Student: The target is an archaeal N-alpha-acetyltransferase: MVESIEEKREFIIRNVRSDDIDAIIKVNRFTLPENYPYYFFVEHVRDWGEAFFVAVVDGEVVGYIMPRIETGFSNLRNFIPLVRKGHVVSIAVLEQYRRRGIGRQLLTSSMQKMREAYGAEEVYLEVRVSNVPAISLYEKLGYKKVRLLKHYYADGEDAYLMAAPLQ

The starting design is a 79-residue minibinder: VTFEEAEKKLKKKLKNGEITPEELYEKFLEQYQKFQRKWMLKTGDYNFEKLLEKFKEKYPELFYMYAALLIYDEEQENQ

Modelled complex:
Amino acid sequence: MVESIEEKREFIIRNVRSDDIDAIIKVNRFTLPENYPYYFFVEHVRDWGEAFFVAVVDGEVVGYIMPRIETGFSNLRNFIPLVRKGHVVSIAVLEQYRRRGIGRQLLTSSMQKMREAYGAEEVYLEVRVSNVPAISLYEKLGYKKVRLLKHYYADGEDAYLMAAPLQ
Amino acid sequence: VTFEEAEKKLKKKLKNGEITPEELYEKFLEQYQKFQRKWMLKTGDYNFEKLLEKFKEKYPELFYMYAALLIYDEEQENQ
Repeated sequence: MVESIEEKREFIIRNVRSDDIDAIIKVNRFTLPENYPYYFFVEHVRDWGEAFFVAVVDGEVVGYIMPRIETGFSNLRNFIPLVRKGHVVSIAVLEQYRRRGIGRQLLTSSMQKMREAYGAEEVYLEVRVSNVPAISLYEKLGYKKVRLLKHYYADGEDAYLMAAPLQ
Repeated sequence: VTFEEAEKKLKKKLKNGEITPEELYEKFLEQYQKFQRKWMLKTGDYNFEKLLEKFKEKYPELFYMYAALLIYDEEQENQ
């Protein structure tokens, strides 16, 4: 049917709700080796829900971005001891839903709210040096590789710390 | 280790060329980021002041050398 073909724009991005947490945990476990306990997701929903988003297709959560707001050292300006930063703690999209712009939309939505709701001046994340697709996406959104974190992940892989200003 | 001991060591290392300000800055932030991740995952505590206190307890020399580096002549002595 013609109508089913037009459902290419079928994903929606919305703020997280507490009843999404079980679905988010499943997405996390299917997509990432860095798995967090239930209470960790609860805390991030409770404390930073304004910047915490899910992607939904046909009523199912297929992706998420879990943020945190931190006060700490700037990643973009040397010797600045206190700035408010957004931290993308975890972001994932189920494999079969990738390459549809979902990751980009999760990031841009969260970054906007990190600035608007929490006053973050910059944003950062850690990414495996081997994750070229993710690095490419972040670079297209204005992130730069700021620091190499040697042996950052449990399996010994290095991470890039990548950061961007928030306007 | 005291702040004064670390400051003397920092000044000697800078004078001798053993380290640049940028190298110390990089070393501090890399170690801090690794410590922050482990601390947050283990404790679930996101409090910056407590995290920094715990970091200082584990890496006092590095902490104090970095603190000394942040101090500039007139700008670091501002009001």

How does it sit on the target?

Tutor: It is a helical design with no reliably predicted placement. All structures and outcomes here are inferred from computation, not measured. Each round alters the best design so far, called the template.

Student: What does tryptophan in place of Leu52, in the binder's third helix, do?

Tutor: It is disfavored by the calculation. Neither version docks convincingly, so contacts cannot explain why.

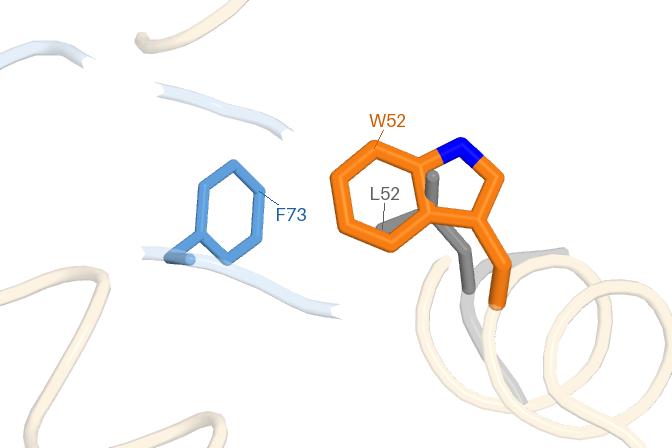
Tryptophan (orange) in place of Leu52 (gray), with target Phe73 (blue). Dashes in these pictures mark polar contacts in a single prediction; the description keeps to bonds found in a majority of the models.

Student: And phenylalanine in place of Gln33, in the second helix?

Tutor: That is predicted to bind worse. The placement stays too uncertain to suggest a reason, and the starting design remains the template.

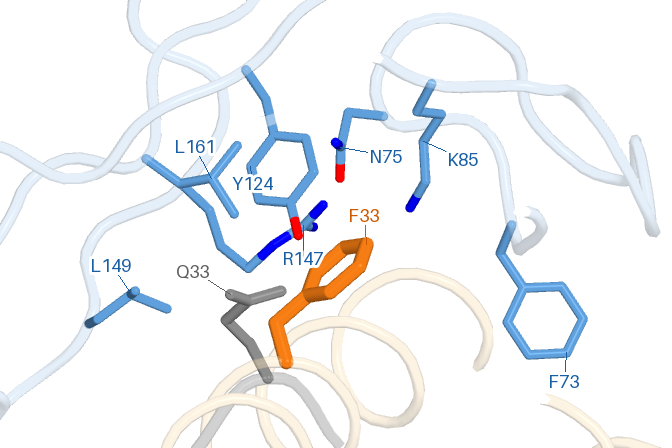
Phenylalanine in place of Gln33, with target Tyr124, Arg147, Leu149 and Leu161.

Student: Histidine in place of Arg37, on the same helix?

Tutor: This is predicted to improve binding, and it is carried forward. The binder now takes a definite position, with His37 hydrogen bonding to target Tyr152 and resting against it. A compact polar ring plausibly suits tyrosine by offering both interactions.

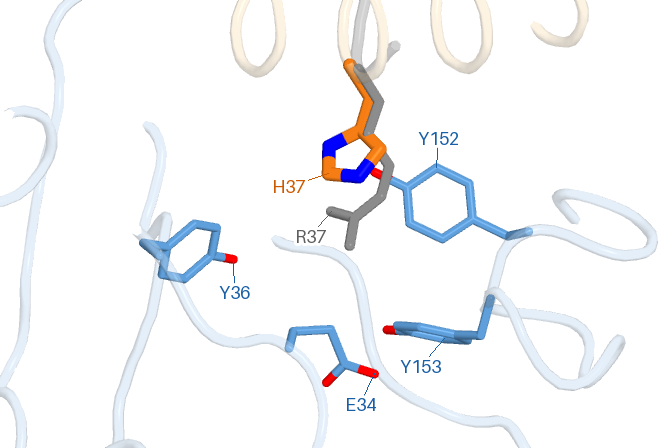
Histidine in place of Arg37, with target Tyr36, Tyr152 and Tyr153.

Student: What about glutamine in place of Tyr25, earlier in that helix?

Tutor: The calculation favors it, so it joins the template. Tyrosine lies against target loop residues Asn78 and Phe79 and hydrogen bonds to the latter's backbone. Glutamine keeps all this and adds a hydrogen bond to Asn78, which may explain the gain.

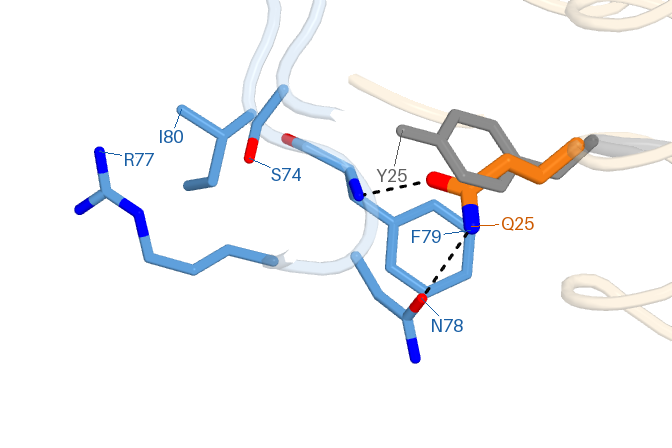
Glutamine in place of Tyr25, with target Asn78 and Phe79.

Student: Leucine in place of Pro21, where that helix begins?

Tutor: Predicted binding is about the same, so proline stays. Either residue touches target Phe79, and added packing from binder Asp73 on that ring brings no evident benefit.

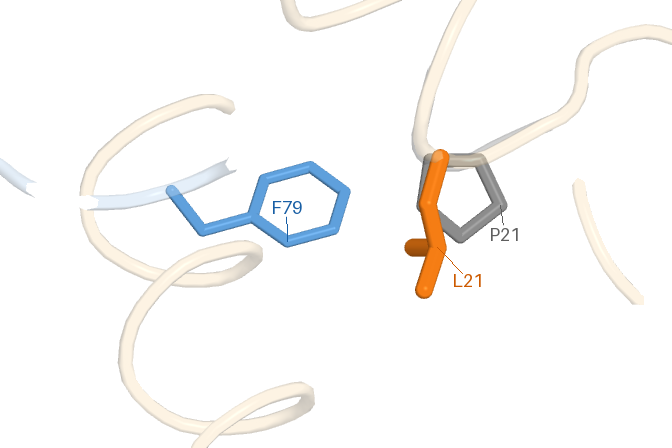
Leucine in place of Pro21, with target Phe79.

Student: And valine in place of the binder's Asp73, in the fourth helix?

Tutor: It is predicted to bind better and becomes the template. Aspartate only grazes target Phe79, whereas valine settles against it. A nonpolar side chain probably suits that ring better than a charged one.

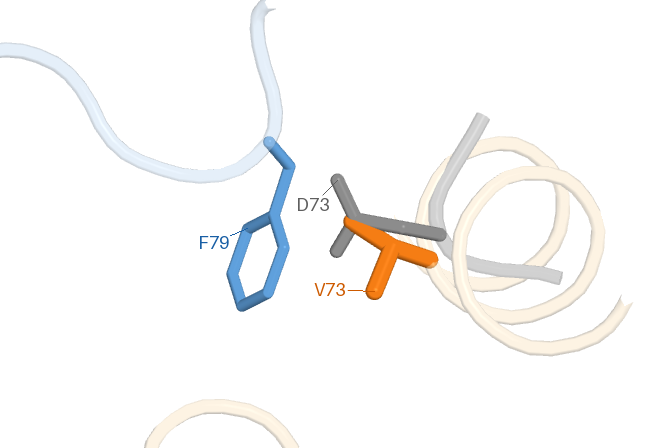
Valine in place of Asp73, with target Phe79.

Student: How does leucine in place of Gln33 fare?

Tutor: It is predicted to impair binding. Glutamine hydrogen bonds to Glu126 and rests on Leu149 and Leu161, all in the target's strands. Leucine contacts target Arg147 and Leu161 but cannot form that bond. Binder Gln36 and Met40 also lose interactions with target Glu70, and binder Leu41 with target Phe40, so the cost may be distributed.

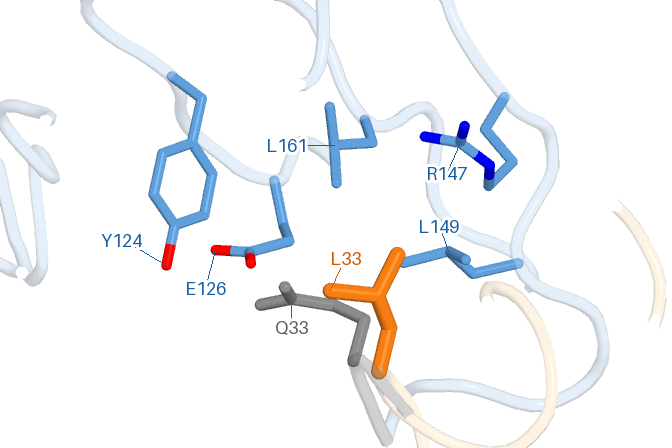
Leucine in place of Gln33, with target Glu126, Arg147, Leu149 and Leu161.

Student: Serine in place of Phe48, in the binder's third helix?

Tutor: The calculation strongly disfavors it. Phenylalanine covers target Thr71, Gly72, Phe73 and Leu82, while serine merely brushes target Glu70 and Thr71. Binder Met40 and Leu41 lose packing too. Serine seems too small and polar for this patch.

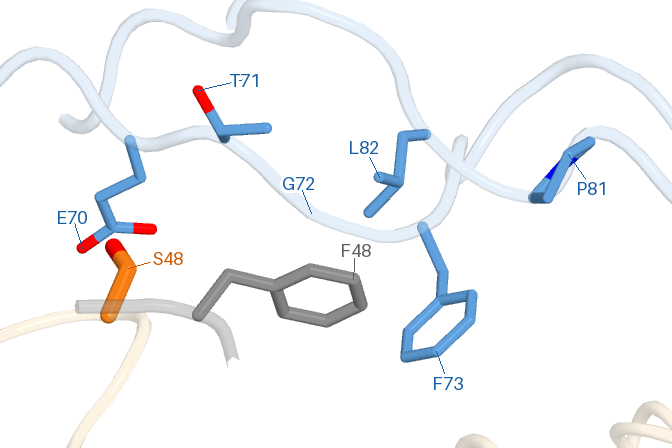
Serine in place of Phe48, with target Glu70, Thr71, Phe73 and Leu82.

Student: And tryptophan in place of Phe48?

Tutor: That is predicted to bind worse. It retains target Thr71 and Leu82 but loses Gly72 and Phe73, suggesting that ring shape matters as well as bulk.

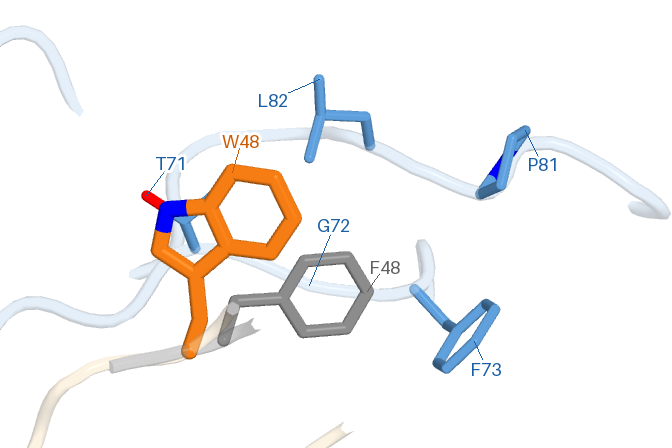
Tryptophan in place of Phe48, with target Thr71, Gly72, Phe73 and Leu82.

Student: What of a round pairing threonine in place of Leu29 with glutamine in place of Phe48?

Tutor: Together they are predicted to impair binding severely. In the template, Leu29 on the second helix meets target Phe73 and Arg147, and Phe48 also touches Phe73. The variant has no dependable placement. Lost nonpolar cover is a plausible cause, but neither replacement can be blamed alone.

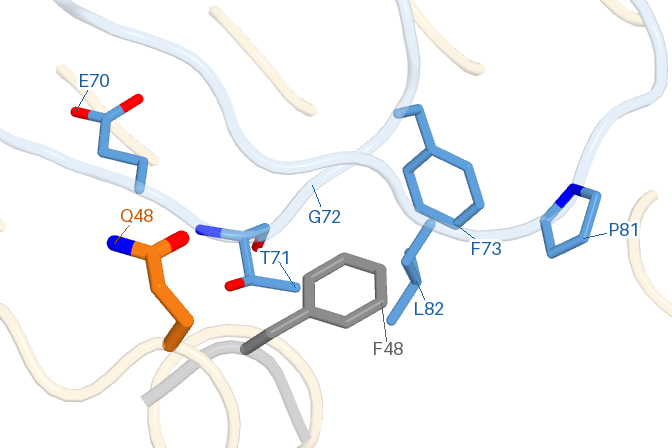
Glutamine in place of Phe48, with target Thr71, Gly72, Phe73 and Leu82.

Student: Phenylalanine in place of Leu70, in the binder's fourth helix?

Tutor: It is predicted to bind far worse. Leucine sits against target Phe79, and phenylalanine reaches target Pro81 as well, but binder Glu22 loses its contact with Phe79. The larger ring may disturb the fit, though the contacts hardly explain so large a drop.

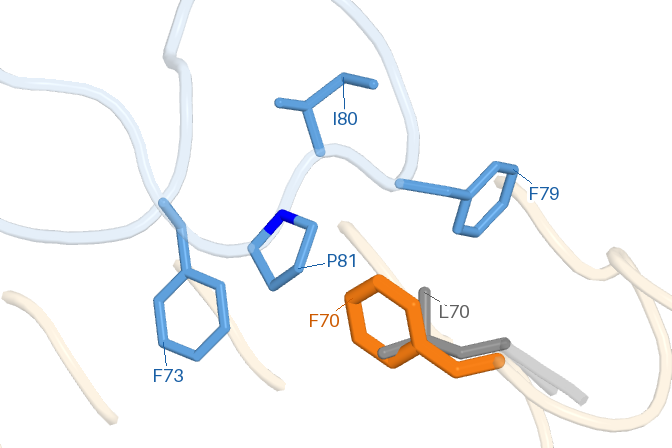
Phenylalanine in place of Leu70, with target Phe79 and Pro81.

Student: What happens with tryptophan in place of Gln33?

Tutor: The calculation is essentially indifferent, so glutamine stays. Tryptophan keeps target Leu149 and Leu161 without the bond to Glu126. Binder Glu30 and Lys34 lose hydrogen bonds to the target's Lys150 backbone, as does binder Gln36 to target Glu70. Binder Tyr46 may compensate by settling on Glu70 and bonding to the target's Thr71 backbone.

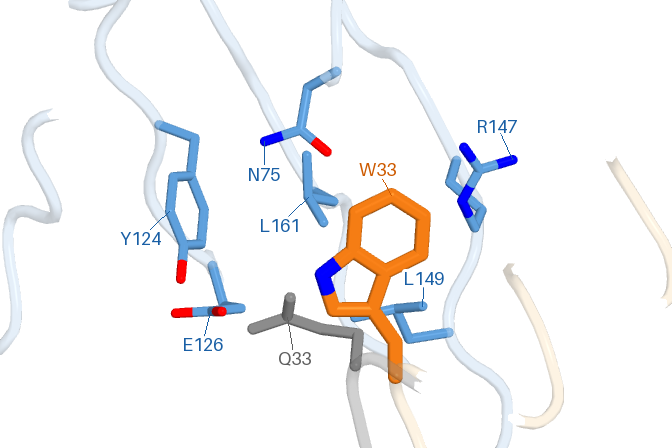
Tryptophan in place of Gln33, with target Glu126, Leu149 and Leu161.

Student: And serine in place of Asp45, in a binder loop, together with isoleucine in place of Val73?

Tutor: The pair is favored by the calculation, and both enter the template. Aspartate has no consistent contact, serine just skims target Glu43, and isoleucine meets target Phe79 as valine does. Binder Tyr46 trades a hydrogen bond with target Glu43 for packing on Glu70 and a bond to the Thr71 backbone, while binder Met40 moves from target Glu70 to Arg68. Removing a negative charge near Glu43 might help, but the two replacements cannot be credited separately.

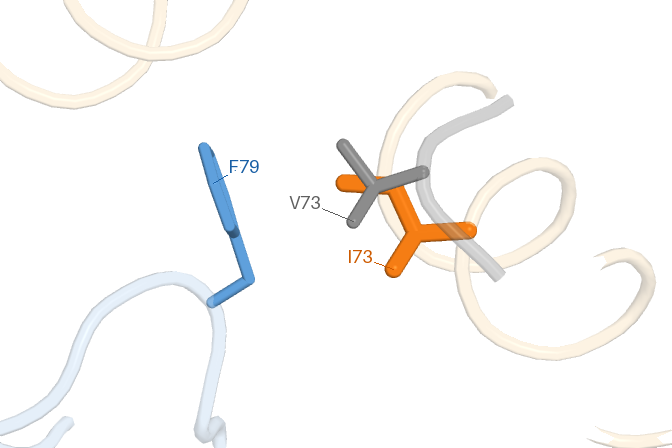
Isoleucine in place of Val73, with target Phe79.

Student: Arginine in place of Gln33?

Tutor: Predicted binding is far worse. Arginine keeps target Leu149 and Leu161 and hydrogen bonds to Asn75, but gives up Tyr124 and Glu126. Its charge lies near target Arg147, which probably repels it. Binder Glu30 and Lys34 also lose their bonds to target Lys150, and Glu30 leaves Leu149.

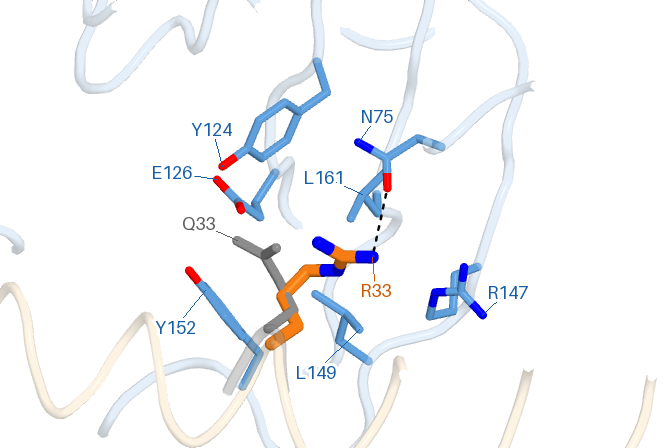
Arginine in place of Gln33, with target Asn75, Glu126 and Arg147.

Student: How about phenylalanine in place of His37?

Tutor: The calculation disfavors it. Phenylalanine lies against target Tyr152 and Tyr153 but lacks histidine's hydrogen bond to Tyr152. That loss seems to outweigh new contacts from binder Met40 to target Tyr36 and from the binder's Thr43 backbone to target Tyr39.

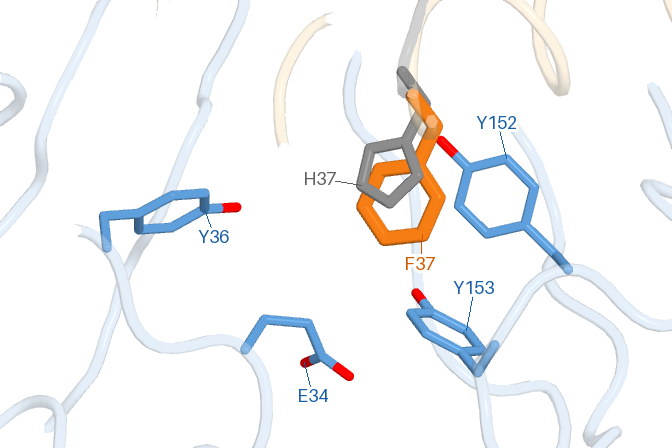
Phenylalanine in place of His37, with target Tyr36, Tyr152 and Tyr153.

Student: Aspartate in place of Gln33?

Tutor: It is predicted to impair binding. Aspartate forms a salt bridge with target Arg147 and keeps Leu149, but loses Tyr124, Leu161 and the bond to Glu126. The charge pair apparently cannot make up for glutamine's reach and its ability to donate a hydrogen bond.

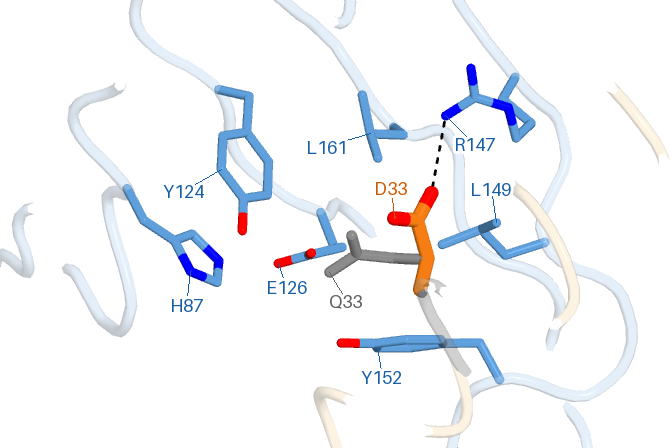
Aspartate in place of Gln33, with target Glu126, Arg147 and Leu149.

Student: And proline in place of Leu52?

Tutor: This is heavily disfavored by the calculation. Leucine rests on target Phe73, whereas with proline the binder cannot be placed reliably. Proline lacks the backbone hydrogen that helices use for bonding, so it may distort the third helix.

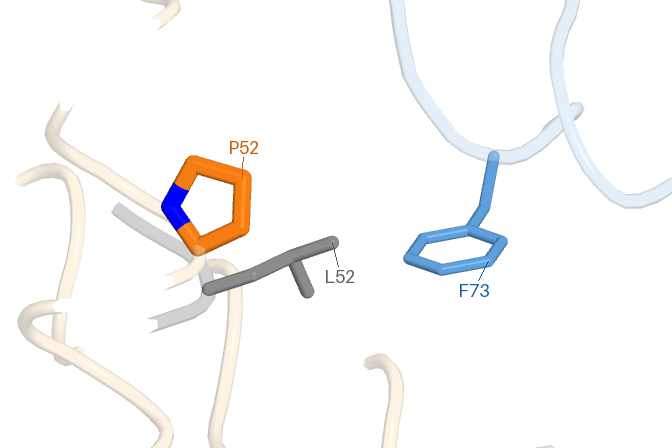
Proline in place of Leu52, with target Phe73.

Student: Which design comes out best overall?

Tutor: The one with glutamine in place of Tyr25, histidine in place of Arg37, serine in place of Asp45 and isoleucine in place of Asp73. It has a confidently modelled interface and is predicted to bind far better than the start.

Its sequence is: VTFEEAEKKLKKKLKNGEITPEELQEKFLEQYQKFQHKWMLKTGSYNFEKLLEKFKEKYPELFYMYAALLIYIEEQENQ

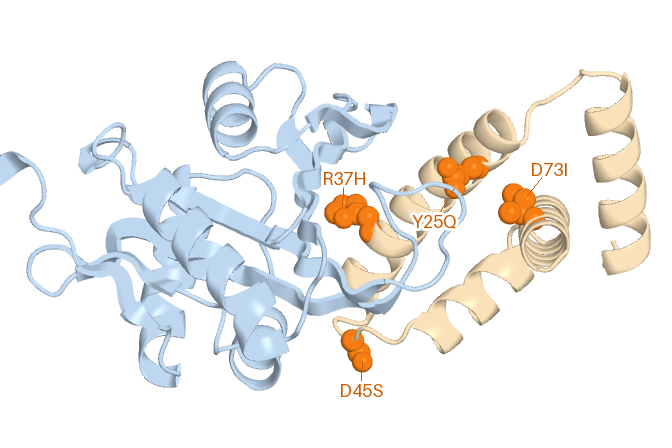
The whole final complex, with the target pale blue, the binder pale orange and side chains that differ from the start as orange spheres.

Student: So what does this target want from a binder?

Tutor: The predictions favor nonpolar cover for two phenylalanines in the target's loops. Binder Phe28, Leu29, Tyr32, Phe48, Leu52 and Tyr66 gather around target Phe73, while binder Pro21, Leu69, Leu70 and Ile73 meet target Phe79. Along the second helix, they favor neutral side chains that both pack and hydrogen bond: Gln25 with target Asn78, Gln33 with target Glu126 and its neighbors, and His37 with target Tyr152.

They disfavor serine or tryptophan at binder position 48, tryptophan or proline at 52, phenylalanine at 37 or 70, and aspartate at 73. Position 33 tolerates tryptophan, but leucine, phenylalanine, aspartate and especially arginine are predicted to bind worse. Close fit appears to count for more than added bulk.